The starting design was a 64-residue minibinder that laid two helices against a LAGLIDADG homing endonuclease domain-containing protein from Oscillospiraceae.

Target sequence: MKMNKEVCSFMNTISYIMRSDGYYLLHVSKKDDVNRHKILAGYYDDKYVYFIPSVVIAANDMVSFAEKERKVNMQRVLRQLARWSFIKSTKHKSGEVRYRLEKRIGKTRYRYITFHKNIFLIWIAKEMLGWV

Starting design: MSEFQKLRRKLVEAVEELFEVIRRLRNTSDEEEKKRYKKEIKEIKKELKKLFKRLDELMEKLSD

Predicted structure:
Amino acid sequence: MKMNKEVCSFMNTISYIMRSDGYYLLHVSKKDDVNRHKILAGYYDDKYVYFIPSVVIAANDMVSFAEKERKVNMQRVLRQLARWSFIKSTKHKSGEVRYRLEKRIGKTRYRYITFHKNIFLIWIAKEMLGWV
Amino acid sequence: MSEFQKLRRKLVEAVEELFEVIRRLRNTSDEEEKKRYKKEIKEIKKELKKLFKRLDELMEKLSD
């Protein structure tokens, strides 16, 4: 499976962000609780995690460099994740599928990579068991 | 409910059960309870292996 490697690299980056002391997520109801010592990677609620794409892409570039791997094609990765229902997507009027979804959090409207929250539990368990 | 959603639910339930039994194992000093919990963990790991195999198969079918 050719794309499995790129998707695994991306999911490893997501796992790194979730475990690292250098990144944090804010609950959507507590959007003003900024931590100036960490990088805000996104927001969450009961069902979803809303990742800031530029932060995730930068983290993936850093992890790929450290592991001496090629940079991933983000559009291709997001398409595959959407097919697996790991992330949400929408169909534009033109028929174009969008993998970064608009959401208003407080005063800010941004396009986020929107993950189903329970995917992280499954993926982390798979990694811990050595079945990645 | 789609096949993928049903599989995802089963996986979440099994993973949550695994972590709970691991927590119980870490919190007991009774050797008979430790033996029982280790056996339960082994059984849950077997079920998780089957579920992840099914997940990999479904993901491959949905891969470009």

The binder's first helix ran along a target helix bearing L121, I122 and A125. Its second stretched from target W131, past K126, to W84, and its tail reached target Q80 and R83. All structures and binding effects here were computed rather than measured, and may be mistaken. Each variant made swaps in the baseline, the best binder so far.

## Variant 1

The first swaps were K to Y at position 49 and F to Y at position 52. Both original residues touched target W131, and F52 also met target I122 and K126. Predicted affinity fell. No reliable pose emerged, leaving the responsible swap unclear.

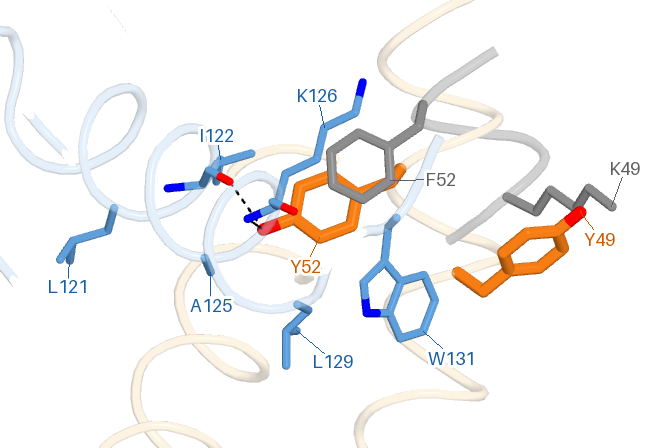
Tyrosines at 49 and 52 near target I122, K126 and W131, with old side chains gray, new ones orange and target residues blue. Throughout, dashed lines are the polar contacts of just the one model drawn; only those that persist from model to model count as bonds in the text.

## Variant 2

L to K at position 11 came with L to S at position 62. L11 had rested on target I122, and L62 on target W84. This variant was expected to be a weaker binder. Its placement was uncertain, perhaps because both swaps removed nonpolar packing.

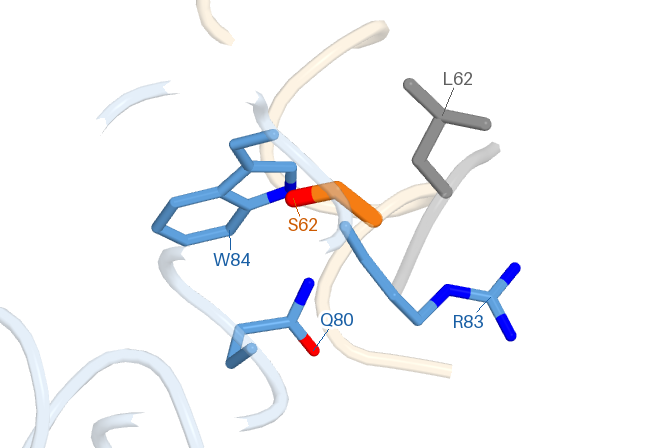
L to S at position 62, overlaid on the earlier pose beside target Q80, R83 and W84.

## Variant 3

Next came R to K at position 8 and V to E at position 15. R8 had hydrogen-bonded to the target's S85 backbone, while V15 touched target L121 and A125. Predicted affinity dropped, with no dependable pose. Lysine has less reach than arginine, and glutamate is costly to bury, so either could have hurt.

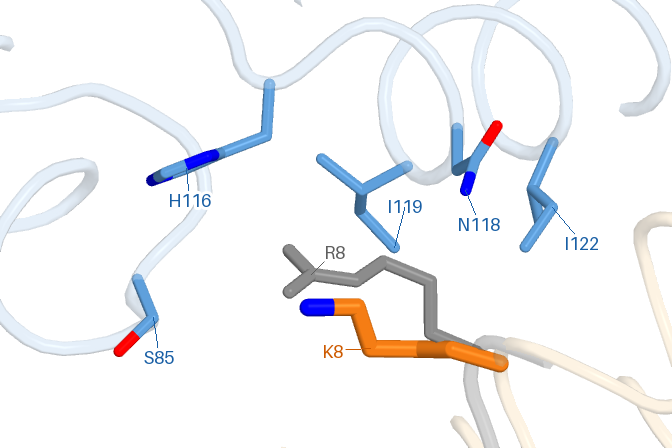
R to K at position 8, near target S85, I119 and I122.

## Variant 4

L to N at position 48 and F to N at position 52 replaced side chains lying against target W131. A weaker binder was predicted. It could not be placed reliably, and small, polar asparagines would probably cover a tryptophan ring poorly.

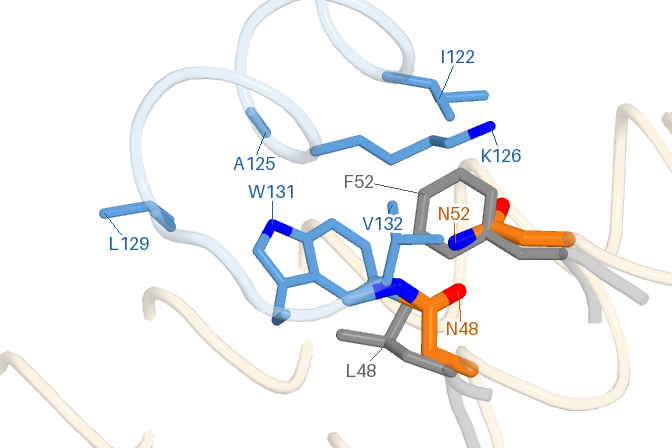
Asparagines at 48 and 52, near target I122, K126 and W131.

## Variant 5

This variant combined R to L at position 8 with V to Y at position 12. R8 had contacted target S85, I119 and I122, and V12 target N118 and I122. Predicted affinity declined and the pose was unresolved. Leucine cannot make arginine's hydrogen bond, and tyrosine may have been too bulky.

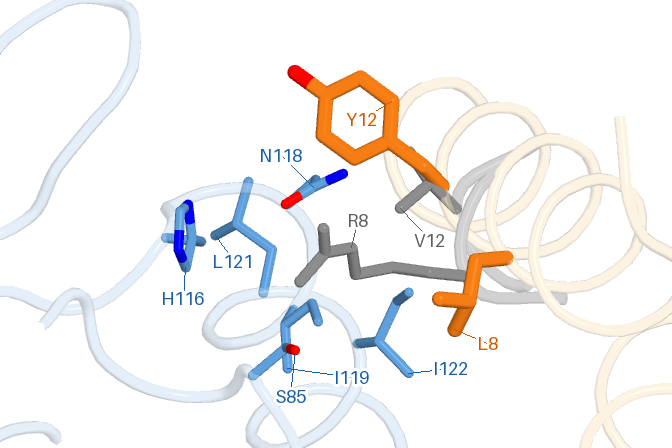
Leucine at 8 and tyrosine at 12, near target S85, N118 and I122.

## Variant 6

V to I at position 15 altered a first-helix residue touching target L121 and A125. Predicted affinity rose, and this became the baseline. I15 kept those neighbors and also reached target I122, suggesting that its extra carbon filled spare nonpolar space.

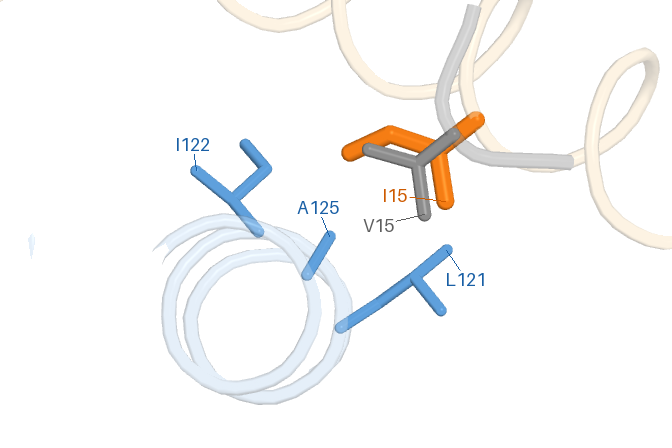
V to I at position 15, beside target L121, I122 and A125.

## Variant 7

E to G at position 31 accompanied F to Y at position 52. E31 had no lasting target contact, whereas F52 lay against target I122, K126 and W131. Predicted affinity fell sharply, and no trustworthy pose emerged. Glycine's flexibility may have destabilized the second helix.

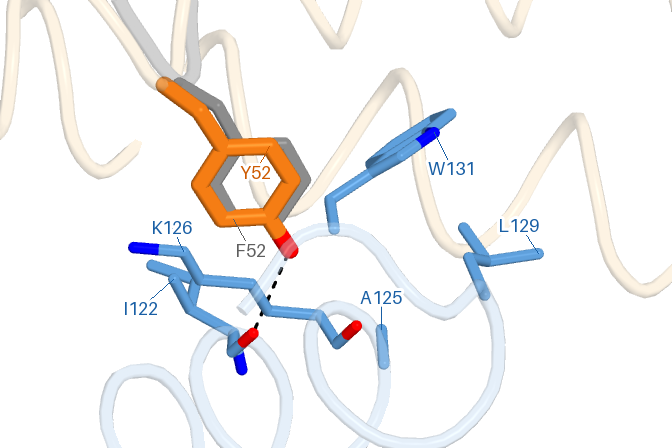
F to Y at position 52, near target I122, K126 and W131.

## Variant 8

The swaps were L to M at position 48, which touched target W131, and S to N at position 63, which grazed target Q80 and W84. The result was expected to be a much weaker binder. Without a dependable pose, the cause remained unexplained.

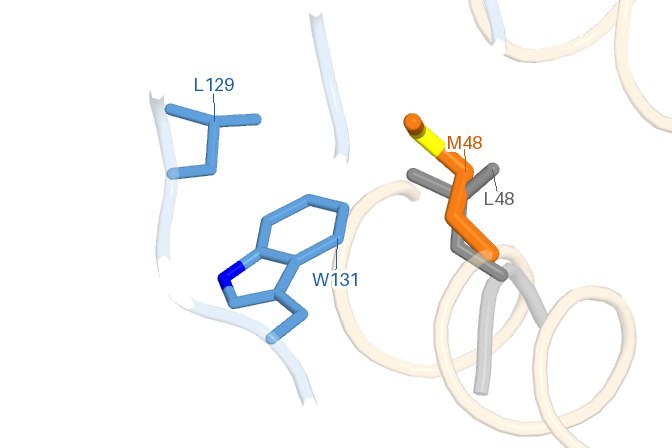
L to M at position 48, beside target L129 and W131.

## Variant 9

D to S at position 56 replaced a second-helix residue that formed a salt bridge with target K126 and hydrogen-bonded to the target's M1 backbone. Predicted affinity plunged. The binder's placement became uncertain, plausibly because short, neutral serine could not replace the charge pairing.

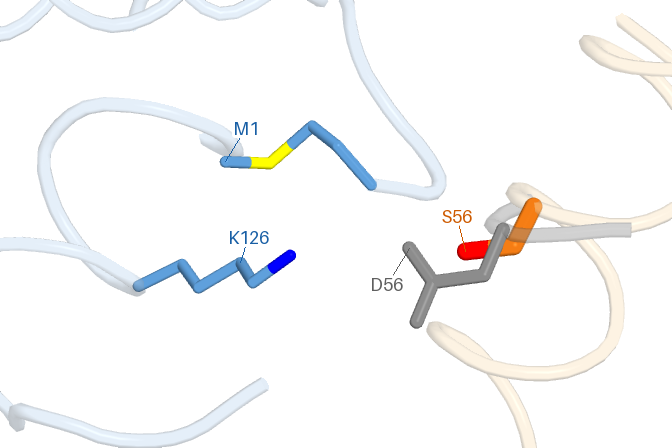
D to S at position 56, with target M1 and K126.

## Variant 10

L to F at position 48 was paired with L to I at position 62. These leucines had leaned on target W131 and W84, respectively. Much weaker binding was predicted, with no settled pose. Both replacements were hydrophobic, so shape may have mattered at one or both sites.

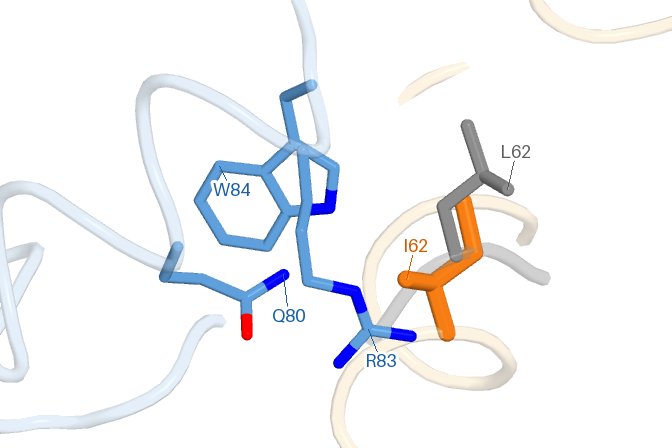
L to I at position 62, near target Q80, R83 and W84.

## Variant 11

K to Q at position 42 came with F to Y at position 52. K42 lacked a persistent target partner, while F52 touched target I122, K126 and W131. Predicted affinity rose sharply, and both swaps entered the baseline.

Y52 retained the ring's packing and added hydrogen bonds to the target backbone at I122 and K126, while Q42 stayed unengaged. Those bonds offer a likely explanation, but the same tyrosine had appeared in variants 1 and 7, so any benefit apparently depended on the accompanying swaps.

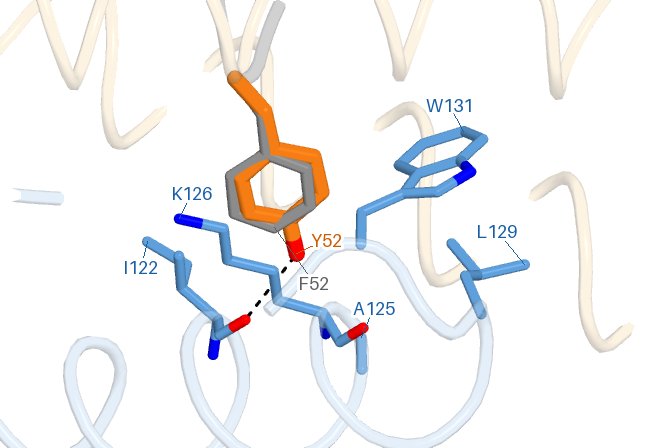
F to Y at position 52, beside target I122, K126 and W131.

## Variant 12

R to L at position 8 was tried alone. The arginine had bonded to the target's S85 backbone and lain against target H116, N118, I119 and I122. Predicted affinity fell steeply, and no reliable pose remained. Leucine probably lacked the length and polar tip for this mixed surface.

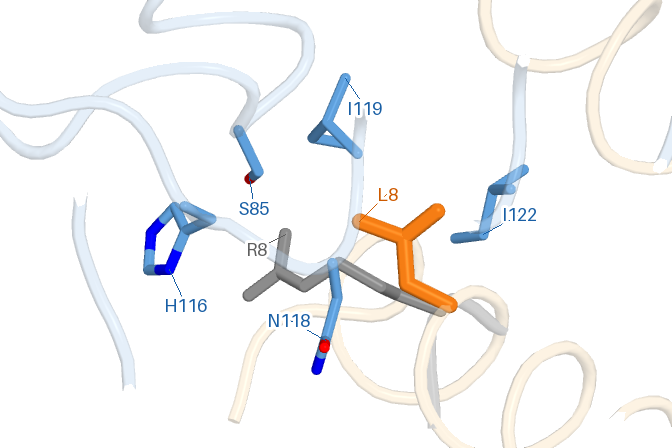
R to L at position 8, overlaid on the earlier pose near target S85, H116, N118, I119 and I122.

## Variant 13

Y to I at position 52 joined L to Y at position 62. Y52 had bonded to the target backbone at I122 and K126, and L62 rested on target W84. This variant was expected to be a weaker binder.

I52 still touched target K126 and W131 but lost the hydrogen bonds and its contact with I122. Y62 packed against target R83 instead of W84, though it gained a backbone bond to the latter, and binder F4 lost target F86. Either swap could have loosened the fit.

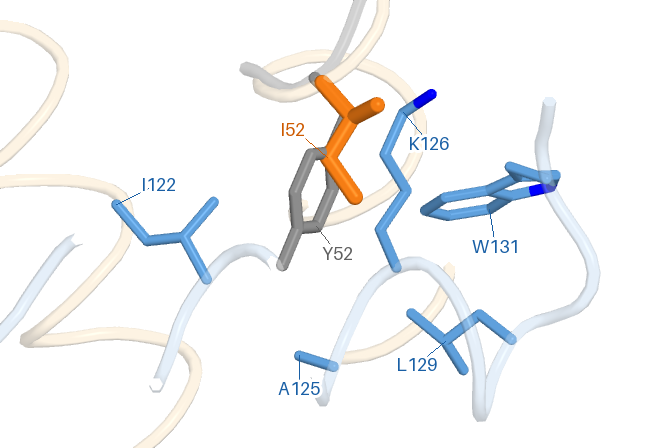
Y to I at position 52, near target I122, K126 and W131.

## Variant 14

Y to F at position 52 removed the hydroxyl that bonded to the target backbone, while E to D at position 60 shortened a residue with no regular target contact. Predicted affinity fell. F52 kept the packing without the hydrogen bonds, and D60 only brushed target K2. That pointed to the hydroxyl's value without isolating it.

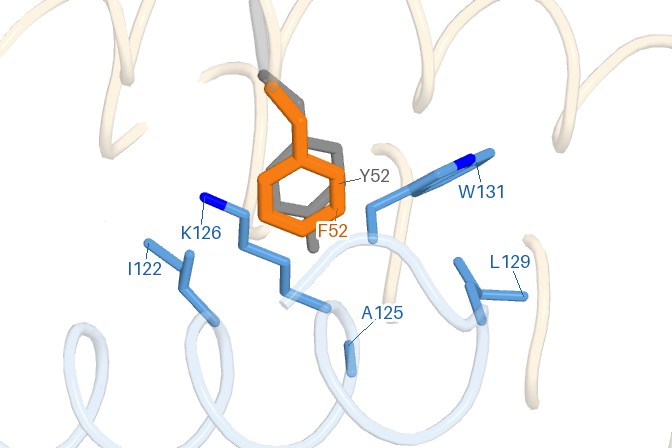
Y to F at position 52, near target I122, K126 and W131.

## Variant 15

L to E at position 11 came with L to F at position 55. L11 had pressed against target I122, which L55 only skimmed. A far weaker binder was expected, and its pose was unresolved. Burying a charge beside isoleucine was a likely cost, though phenylalanine might also have crowded the site.

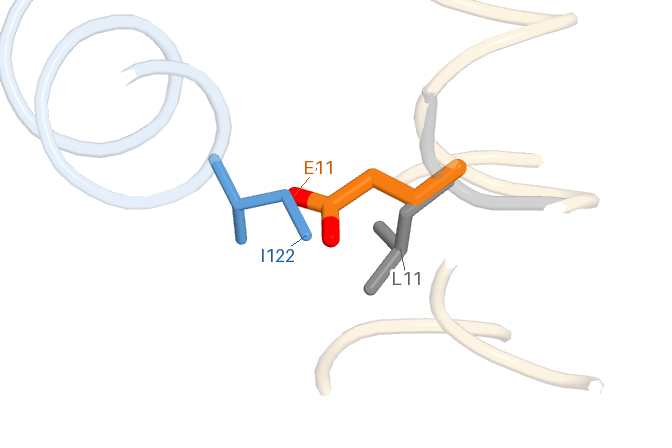
L to E at position 11, overlaid on the earlier pose beside target I122.

## Variant 16

The swaps were F to M at position 4 and L to M at position 55. F4 had touched target W84, S85 and F86, while L55 scarcely reached target I122. Predicted affinity climbed substantially, and both were carried forward.

M55 nestled against target F86 and I122. M4 kept target W84 and S85 but not F86, and binder V12 lost target L121. Flexible methionines may have shared this surface better, although neither was tested alone.

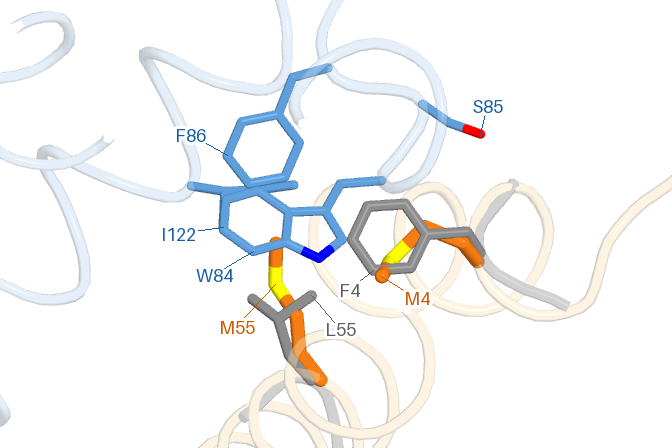
Methionines at 4 and 55, with target W84, S85, F86 and I122.

## Variant 17

R to E at position 8 accompanied Y to N at position 52. R8 had lain on target H116, I119 and I122, and Y52 on target I122, K126 and W131. Predicted affinity dropped heavily, with no credible placement. The reversed charge, the lost ring or both could have been responsible.

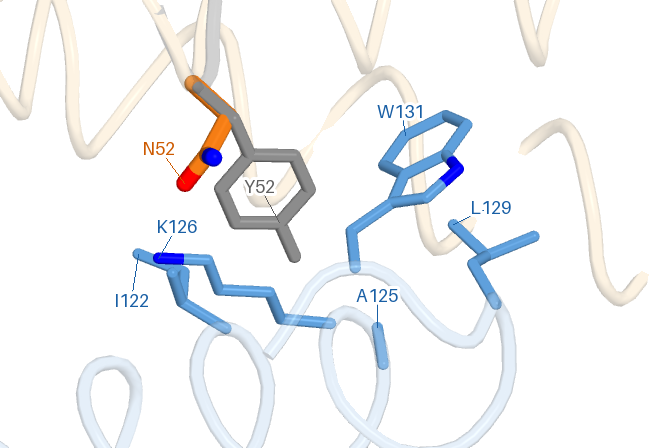
Y to N at position 52, overlaid on the earlier pose near target I122, K126 and W131.

## Variant 18

R to F at position 26 changed a first-helix residue without sustained target contact. Predicted affinity fell. F26 also stayed clear, while binder R8 gained a hydrogen bond to target N118 and binder V12 regained target L121. These contacts did not explain the decline.

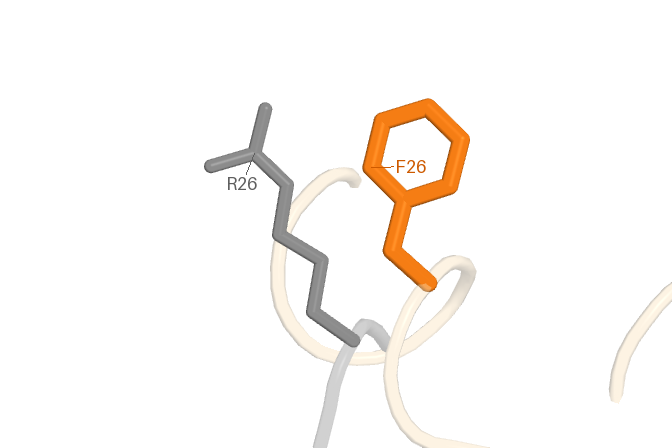
R to F at position 26, with no target residue near enough to draw.

## What the predictions favored

The best design was variant 16, expected to be a much stronger binder than the start, with a confidently modelled interface. It carried M4, I15, Q42, Y52 and M55.

Final design: MSEMQKLRRKLVEAIEELFEVIRRLRNTSDEEEKKRYKKEIQEIKKELKKLYKRMDELMEKLSD

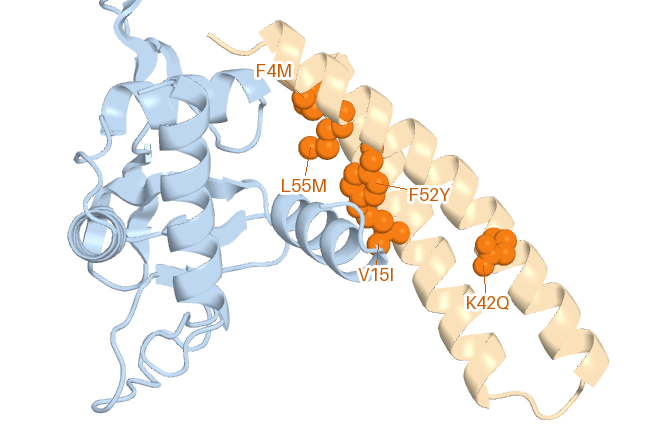
The final complex, with the target pale blue, the binder pale orange and side chains changed from the start as orange spheres.

The predictions favored close nonpolar packing around target I122, supplied by binder L11, V12, I15 and M55. Binder M4, M59 and L62 covered target W84, while binder L48 lay against target W131. Polar groups suited particular places: a long arginine at position 8, a tyrosine at 52 that could both pack and bond to the target backbone, and an aspartate at 56 opposite target K126.

The clearest things to avoid, each tested alone, were leucine at 8, serine at 56 and phenylalanine at 26. Paired swaps argued more tentatively against charges at 11 and 15, nonaromatic residues at 52, replacing the leucines at 48 and 62, and glycine within a helix.